A glycine, with no side chain to cover its stretch of strand, sat among the hydrophobic and charged residues of the site on our target, the addiction module toxin RelE.

Target: MAFRVEFSELAAEEFRKLDKPVRERIARKLQTVALNPSRYLTRLSSVEAFKLRVGNYRAIVDVAWEQKMIYVLSVGHRSTVYR

Starting minibinder, 77 residues: QEEDEDEEEDDEEDYLFIAFRIKQFAQRKLRKSGGKFGALIKELLELIEEFEGAPEEEYEELMKKILRLFKKIVRRQ

Predicted complex (target, then binder):
């Protein structure tokens, strides 16, 4: 059974600002990941978060394994790390 | 394999990515927040400032604290 995907307020704001084709790519990838999160998500070392790569965009997610939920914490273009 | 390369090379950039975006969010929310919620936002900003000045070996521990508090803040919505 697929995990539910929810967006934090921050992620929702960021997602809304993305161009439509980018939003669709990220949404499709999240649907795929929701079917088998452990296969597609890369753990950020010892922190309790995971990275999902979609081209030059990154989504940082939290996973509630027992509740089968993926909580998107942030999403954006990797080049906006600065300042 | 891309998995190994991505996992190894991007961690620090990913931490900076996360901190920056949470900082921008927290600064905006501080203007509209009061009471206990405003105090949580201020605490989050203090952690982010500590992260920005910290040596690399402290990034993971500080990011854990930042993410835990951020999740607490956003899930109250």

All structures and binding effects described here were computed, not measured. Each mutant was built on the baseline, the best design up to that point.

## Mutant 1: F17W and F20G

The binder bearing F17W and F20G was predicted to engage the target about as tightly as the baseline. In helix 1, F17 had lain against target I60, V75, G76 and V81. Tryptophan traded V81 for R58 and R78 and hydrogen-bonded to the H77 backbone, while position 20 only grazed the target either way. Neither replacement was kept.

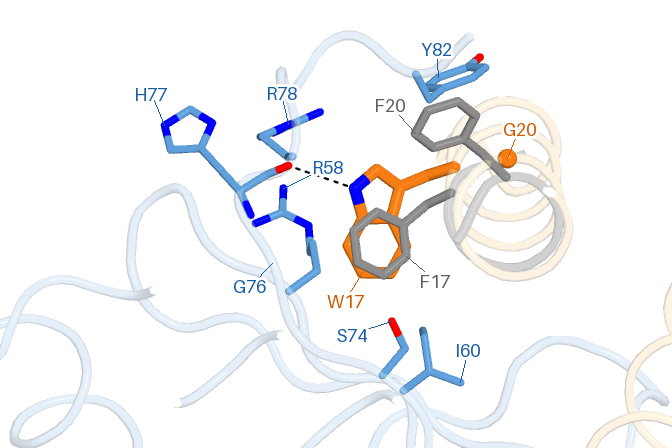
F17W and F20G near target I60, H77 and Y82, with old side chains gray, new ones orange and target residues blue. The close-ups each come from a single predicted structure, whose polar contacts are dashed; some don't hold up in repeat predictions, and the text doesn't count them.

## Mutant 2: D6E and F17W

By the model's reckoning, the D6E and F17W variant was about as good a binder as the baseline, which stood. Position 6 lost a glancing contact with target R53. W17 again bonded to the target's H77 backbone, but binder R21 stopped packing against target E14.

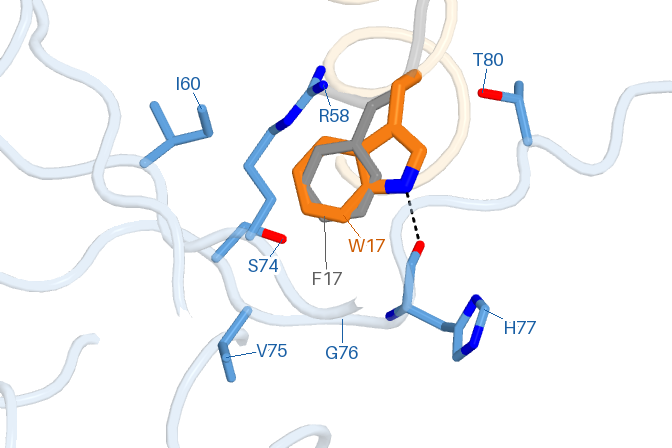
F17W beside target I60, H77 and T80.

## Mutant 3: F17W

F17W alone was worth a look, because it hardly moved predicted binding. The larger ring added target R58 and S74, while binder R21 again lost its packing against target E14, perhaps offsetting the gain. The baseline was unchanged.

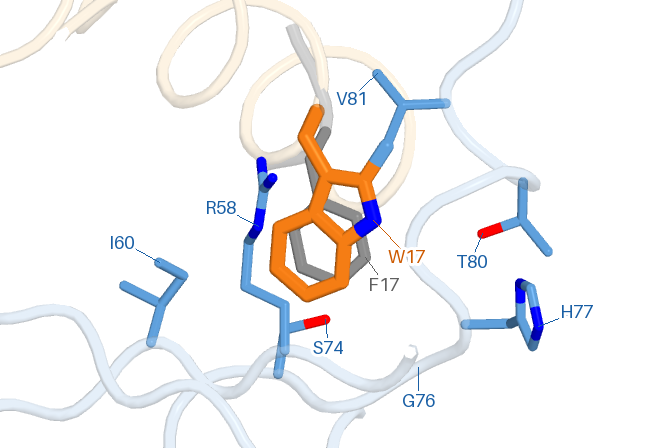
F17W with target R58, I60 and S74.

## Mutant 4: E12Y and F17W

With E12Y and F17W, predicted binding went up, and both were carried forward. W17 spread over target R58, I60, S74 to G76, R78 and V81, and bonded to the H77 backbone, though binder E13 lost its salt bridge to target R78. Since F17W alone had been neutral, E12Y presumably mattered, but position 12 had no lasting contact to explain how.

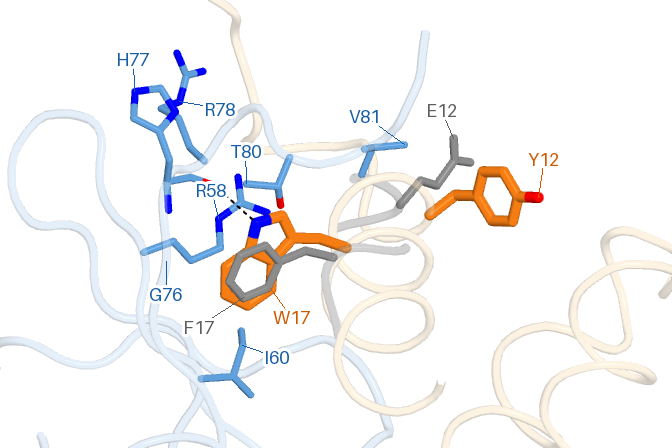
F17W and E12Y, shown with target R58, H77 and R78.

## Mutant 5: F20L

Next came F20L, which enhanced modelled binding and was kept. Neither side chain held the target consistently, but binder I18 gained target S74. The smaller leucine may have let helix 1 settle better.

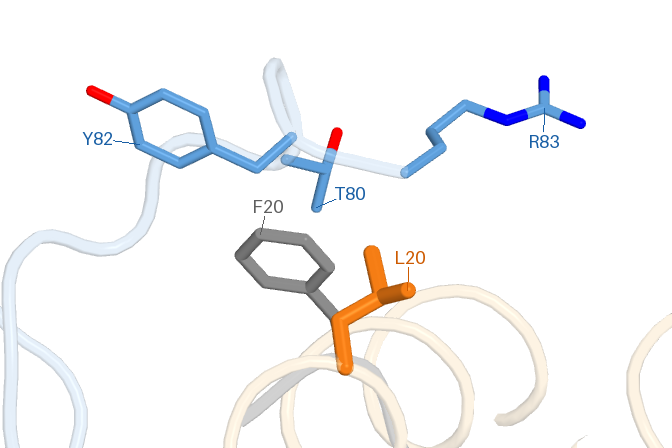
F20L near target T80, Y82 and R83.

## Mutant 6: Y15M and R21H

After Y15M and R21H, the modelled interface was plausibly less stable, and the pair was dropped. Methionine lost the tyrosine's hold on target L44 and V47. Histidine exchanged the arginine's salt bridge to target E14 for hydrogen bonds to E14, S74 and the V75 backbone, and the binder moved. Either loss could have contributed.

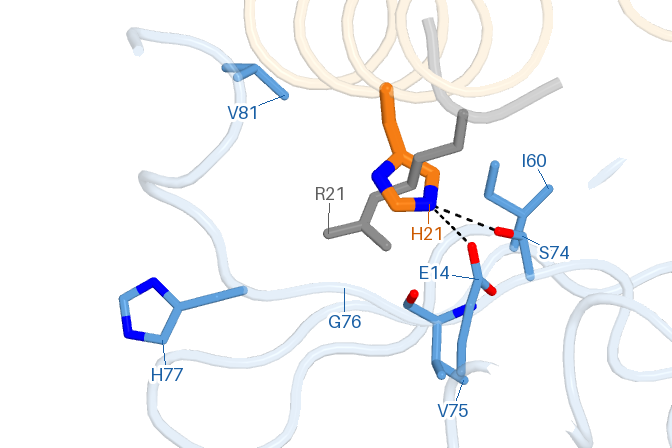
R21H facing target E14, S74 and V75.

## Mutant 7: V74I

The binder bearing V74I was expected to engage the target about as tightly as the baseline. In helix 3, valine had rested on target S8 and Y71, whereas isoleucine merely brushed S8 and L73. The extra carbon apparently bought nothing, and valine stayed.

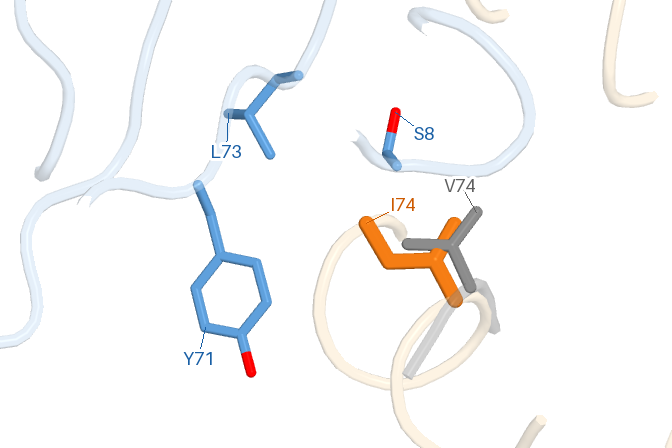
V74I beside target S8, Y71 and L73.

## Mutant 8: F25N

By the model's reckoning, the F25N variant was a far weaker binder than the baseline, and it was discarded. The phenyl ring had covered target E9 and L10; the small, polar asparagine reached only L10. The binder shifted, parting its D11 and D14 from target S45 and L44, which suggested that the ring helped seat the whole helix.

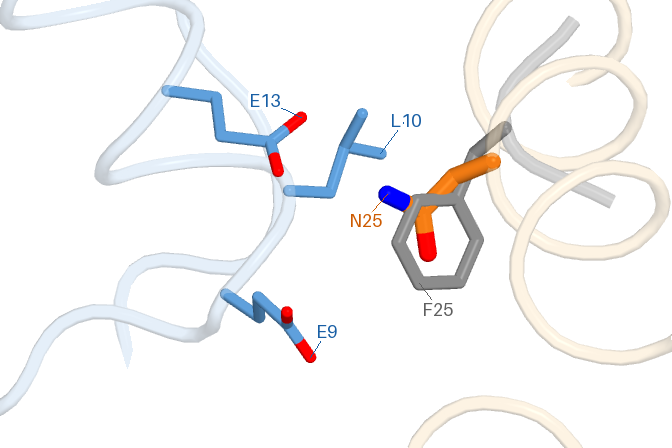
F25N opposite target E9, L10 and E13.

## Mutant 9: L20G and R21H

L20G with R21H deserved a look, because it severely impaired predicted binding. Position 20 had no lasting contact either way, though glycine tends to loosen a helix. H21 again gave up the salt bridge to target E14, and the displaced binder lost its D11 hydrogen bonds to target S45. Neither was retained.

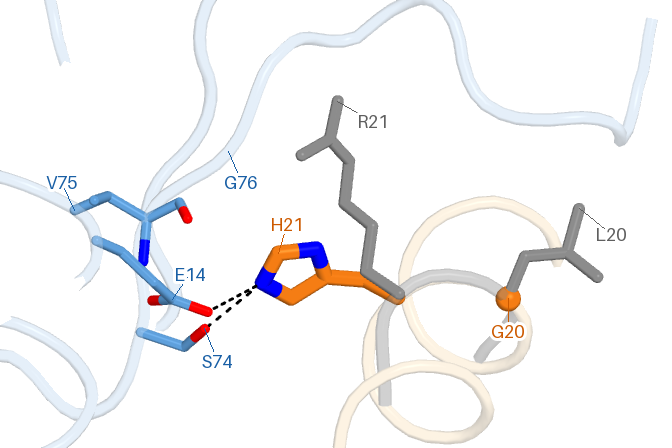
R21H and L20G near target E14 and S74, with the old binder laid onto the new pose.

## Mutant 10: L16R and R21H

With L16R and R21H, computed binding went down, so the baseline stood. Neither residue at position 16 engaged the target steadily. Hydrogen bonds once more replaced the salt bridge to target E14 as the binder shifted, so an arginine elsewhere on helix 1 seemed no substitute for R21.

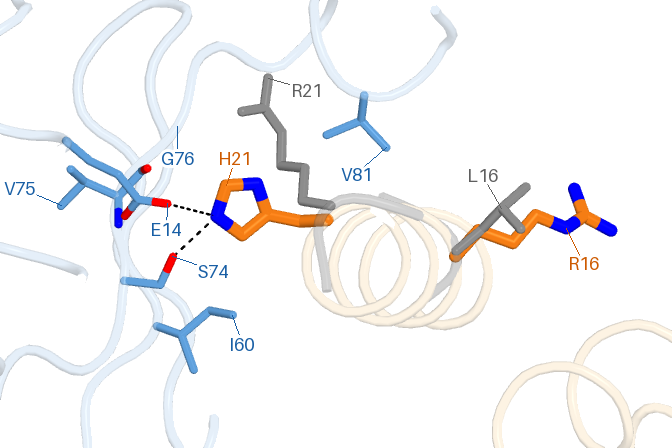
R21H and L16R with target E14 and S74, the old binder superposed on the new pose.

## Mutant 11: Q24N and F25W

Q24N and F25W were examined together. Predicted binding was enhanced, and both entered the baseline. Position 24 made no persistent contact before or after, while W25 covered target E9 and L10 as phenylalanine had. A broader ring might have buried that patch better, but neither replacement was tested alone.

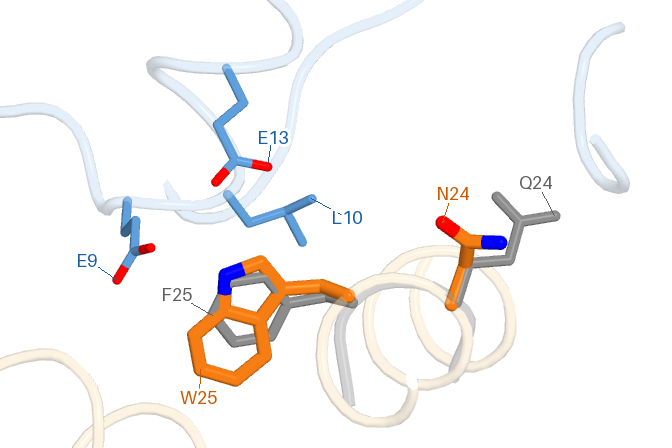
F25W and Q24N by target E9, L10 and E13.

## Mutant 12: R21H

After R21H alone, the computed interface looked far less stable, and arginine stayed. Histidine hydrogen-bonded to target E14 and S74, but the salt bridge vanished, the binder moved, and its W17 left target S74 and V75. Shorter and mostly neutral, histidine probably lacked both the reach and the charge needed here.

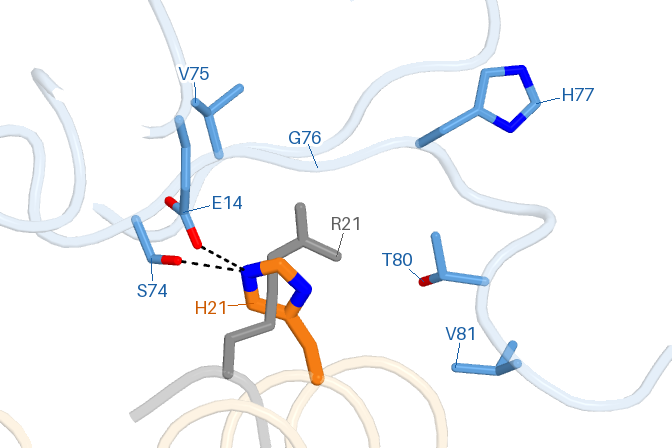
R21H among target E14, S74 and V75.

## Mutant 13: I18F and N24R

The binder bearing I18F and N24R engaged the target, in the model, about as tightly as the baseline. F18 added target L73 to the isoleucine's partners, I60 and S74, and R24 reached target Y82. The extra contacts brought no clear advantage, and both replacements were left behind.

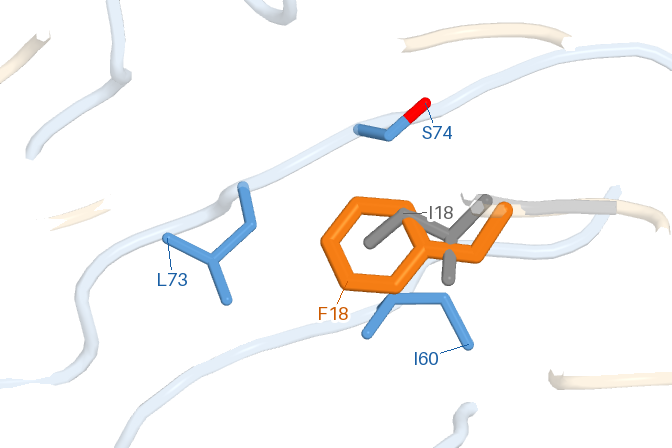
I18F over target I60, L73 and S74.

## Mutant 14: R21L

The R21L variant was, by the model's reckoning, a much weaker binder than the baseline, and was rejected. Leucine only skimmed the surface and could not pair with target E14. Binder I18 also lost target S74, and W25 lost target E9. This again pointed to a need for positive charge.

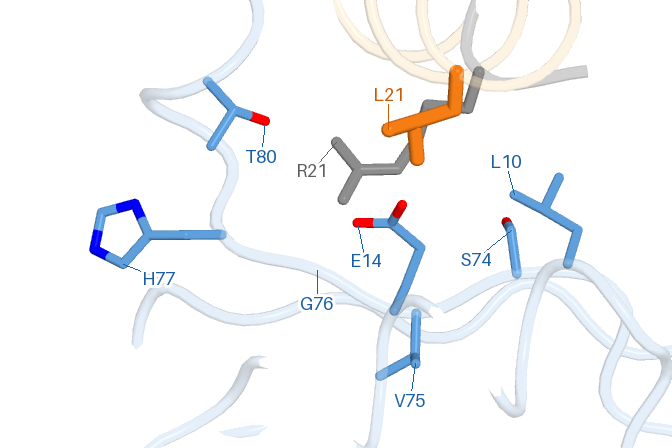
R21L near target L10, E14 and S74.

## Mutant 15: Y15N and M63W

Y15N with M63W merited a look, because it left predicted binding about level. N15 swapped packing on target L44 and V47 for a hydrogen bond to K51, and in helix 3, W63 lost the methionine's contact with target V47. The binder shifted and its I22 met target L10, possibly in compensation. Neither was adopted.

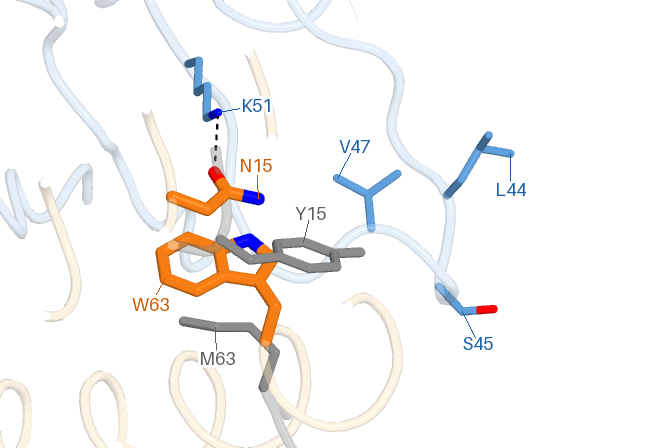
Y15N and M63W around target L44, V47 and K51.

## Mutant 16: E3F and Y15M

With E3F and Y15M, modelled binding went up, and both were kept. Position 3 held no steady contact, and M15 retained target L44 but not V47. Binder D11 exchanged a hydrogen bond to target S45 for packing there and a salt bridge to K51. Flexible methionine may have allowed that adjustment, though the replacements were not separated.

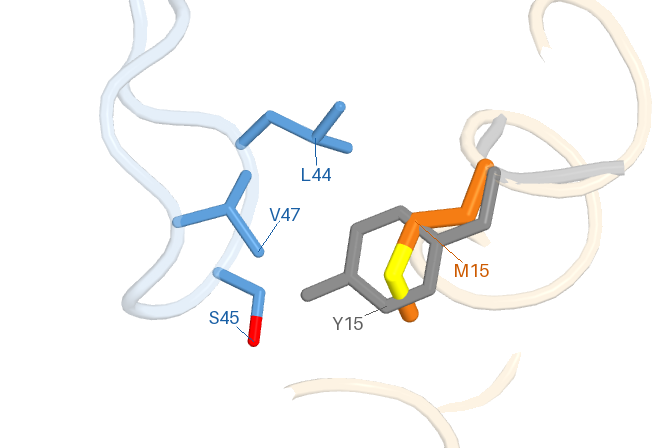
Y15M beside target L44, S45 and V47.

## Mutant 17: N24R

Here N24R was examined alone, and predicted binding was essentially unaffected. Asparagine had just brushed target R83, arginine found no regular partner, and binder L20 came off target Y82. The position seemed peripheral, and N24 remained.

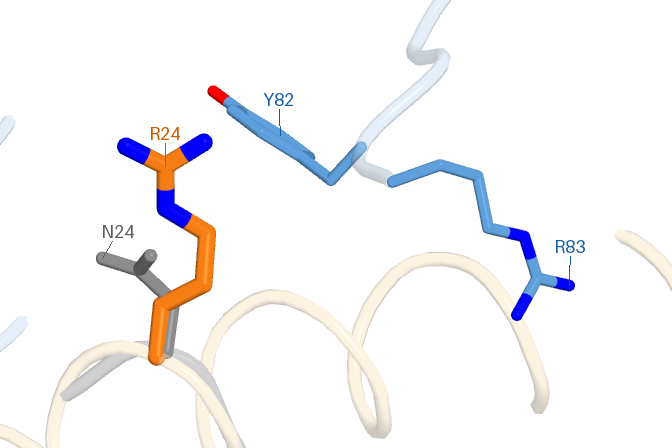
N24R near target Y82 and R83.

## Mutant 18: L16W

After L16W, the modelled interface was plausibly as stable as before. Binder M15 picked up target V47, but tryptophan, like leucine, made no sustained contact, so its bulk probably went unused. It was not kept.

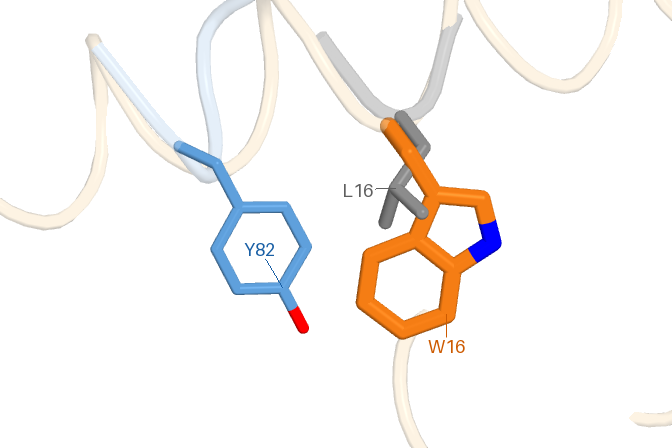
L16W shown with target Y82.

## What the target wanted

The best design was mutant 16, carrying E3F, E12Y, Y15M, F17W, F20L, Q24N and F25W. It was predicted to bind far better than the start, with a confidently modelled interface.

Final sequence: QEFDEDEEEDDYEDMLWIALRIKNWAQRKLRKSGGKFGALIKELLELIEEFEGAPEEEYEELMKKILRLFKKIVRRQ

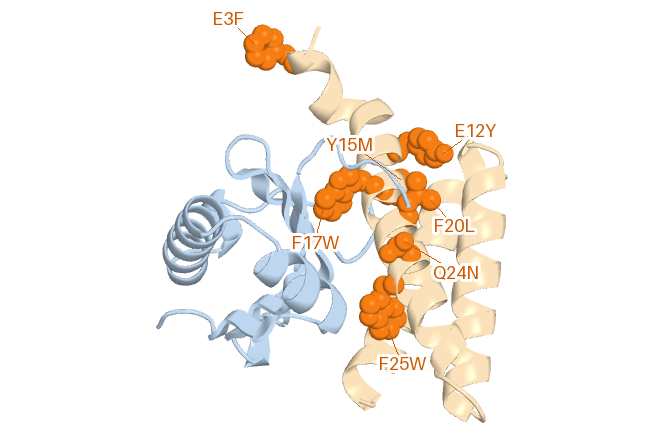
The final complex, target pale blue and binder pale orange, with side chains that differ from the start as orange spheres.

The predictions most clearly favored arginine at binder position 21, paired with target E14, and a large aromatic at 25, over target E9 and L10. They accepted either aromatic tried at 17, across target I60 and G76, with a hydrophobic neighbor at 18, and preferred leucine to phenylalanine at 20.

Complementary charges flanked this core, although they were never varied: binder D11 and D14 met target K51, D14 also met R58, and binder R28 and K29 met target E13 and E9. From helix 3, binder M63, L67, F70 and V74 covered target V47, L10, L73 and Y71, while K71 and R75 paired with target D62.

The predictions argued against histidine or leucine at 21 and a small polar residue at 25, and gave no reward for extra bulk at 16, 24 or 74.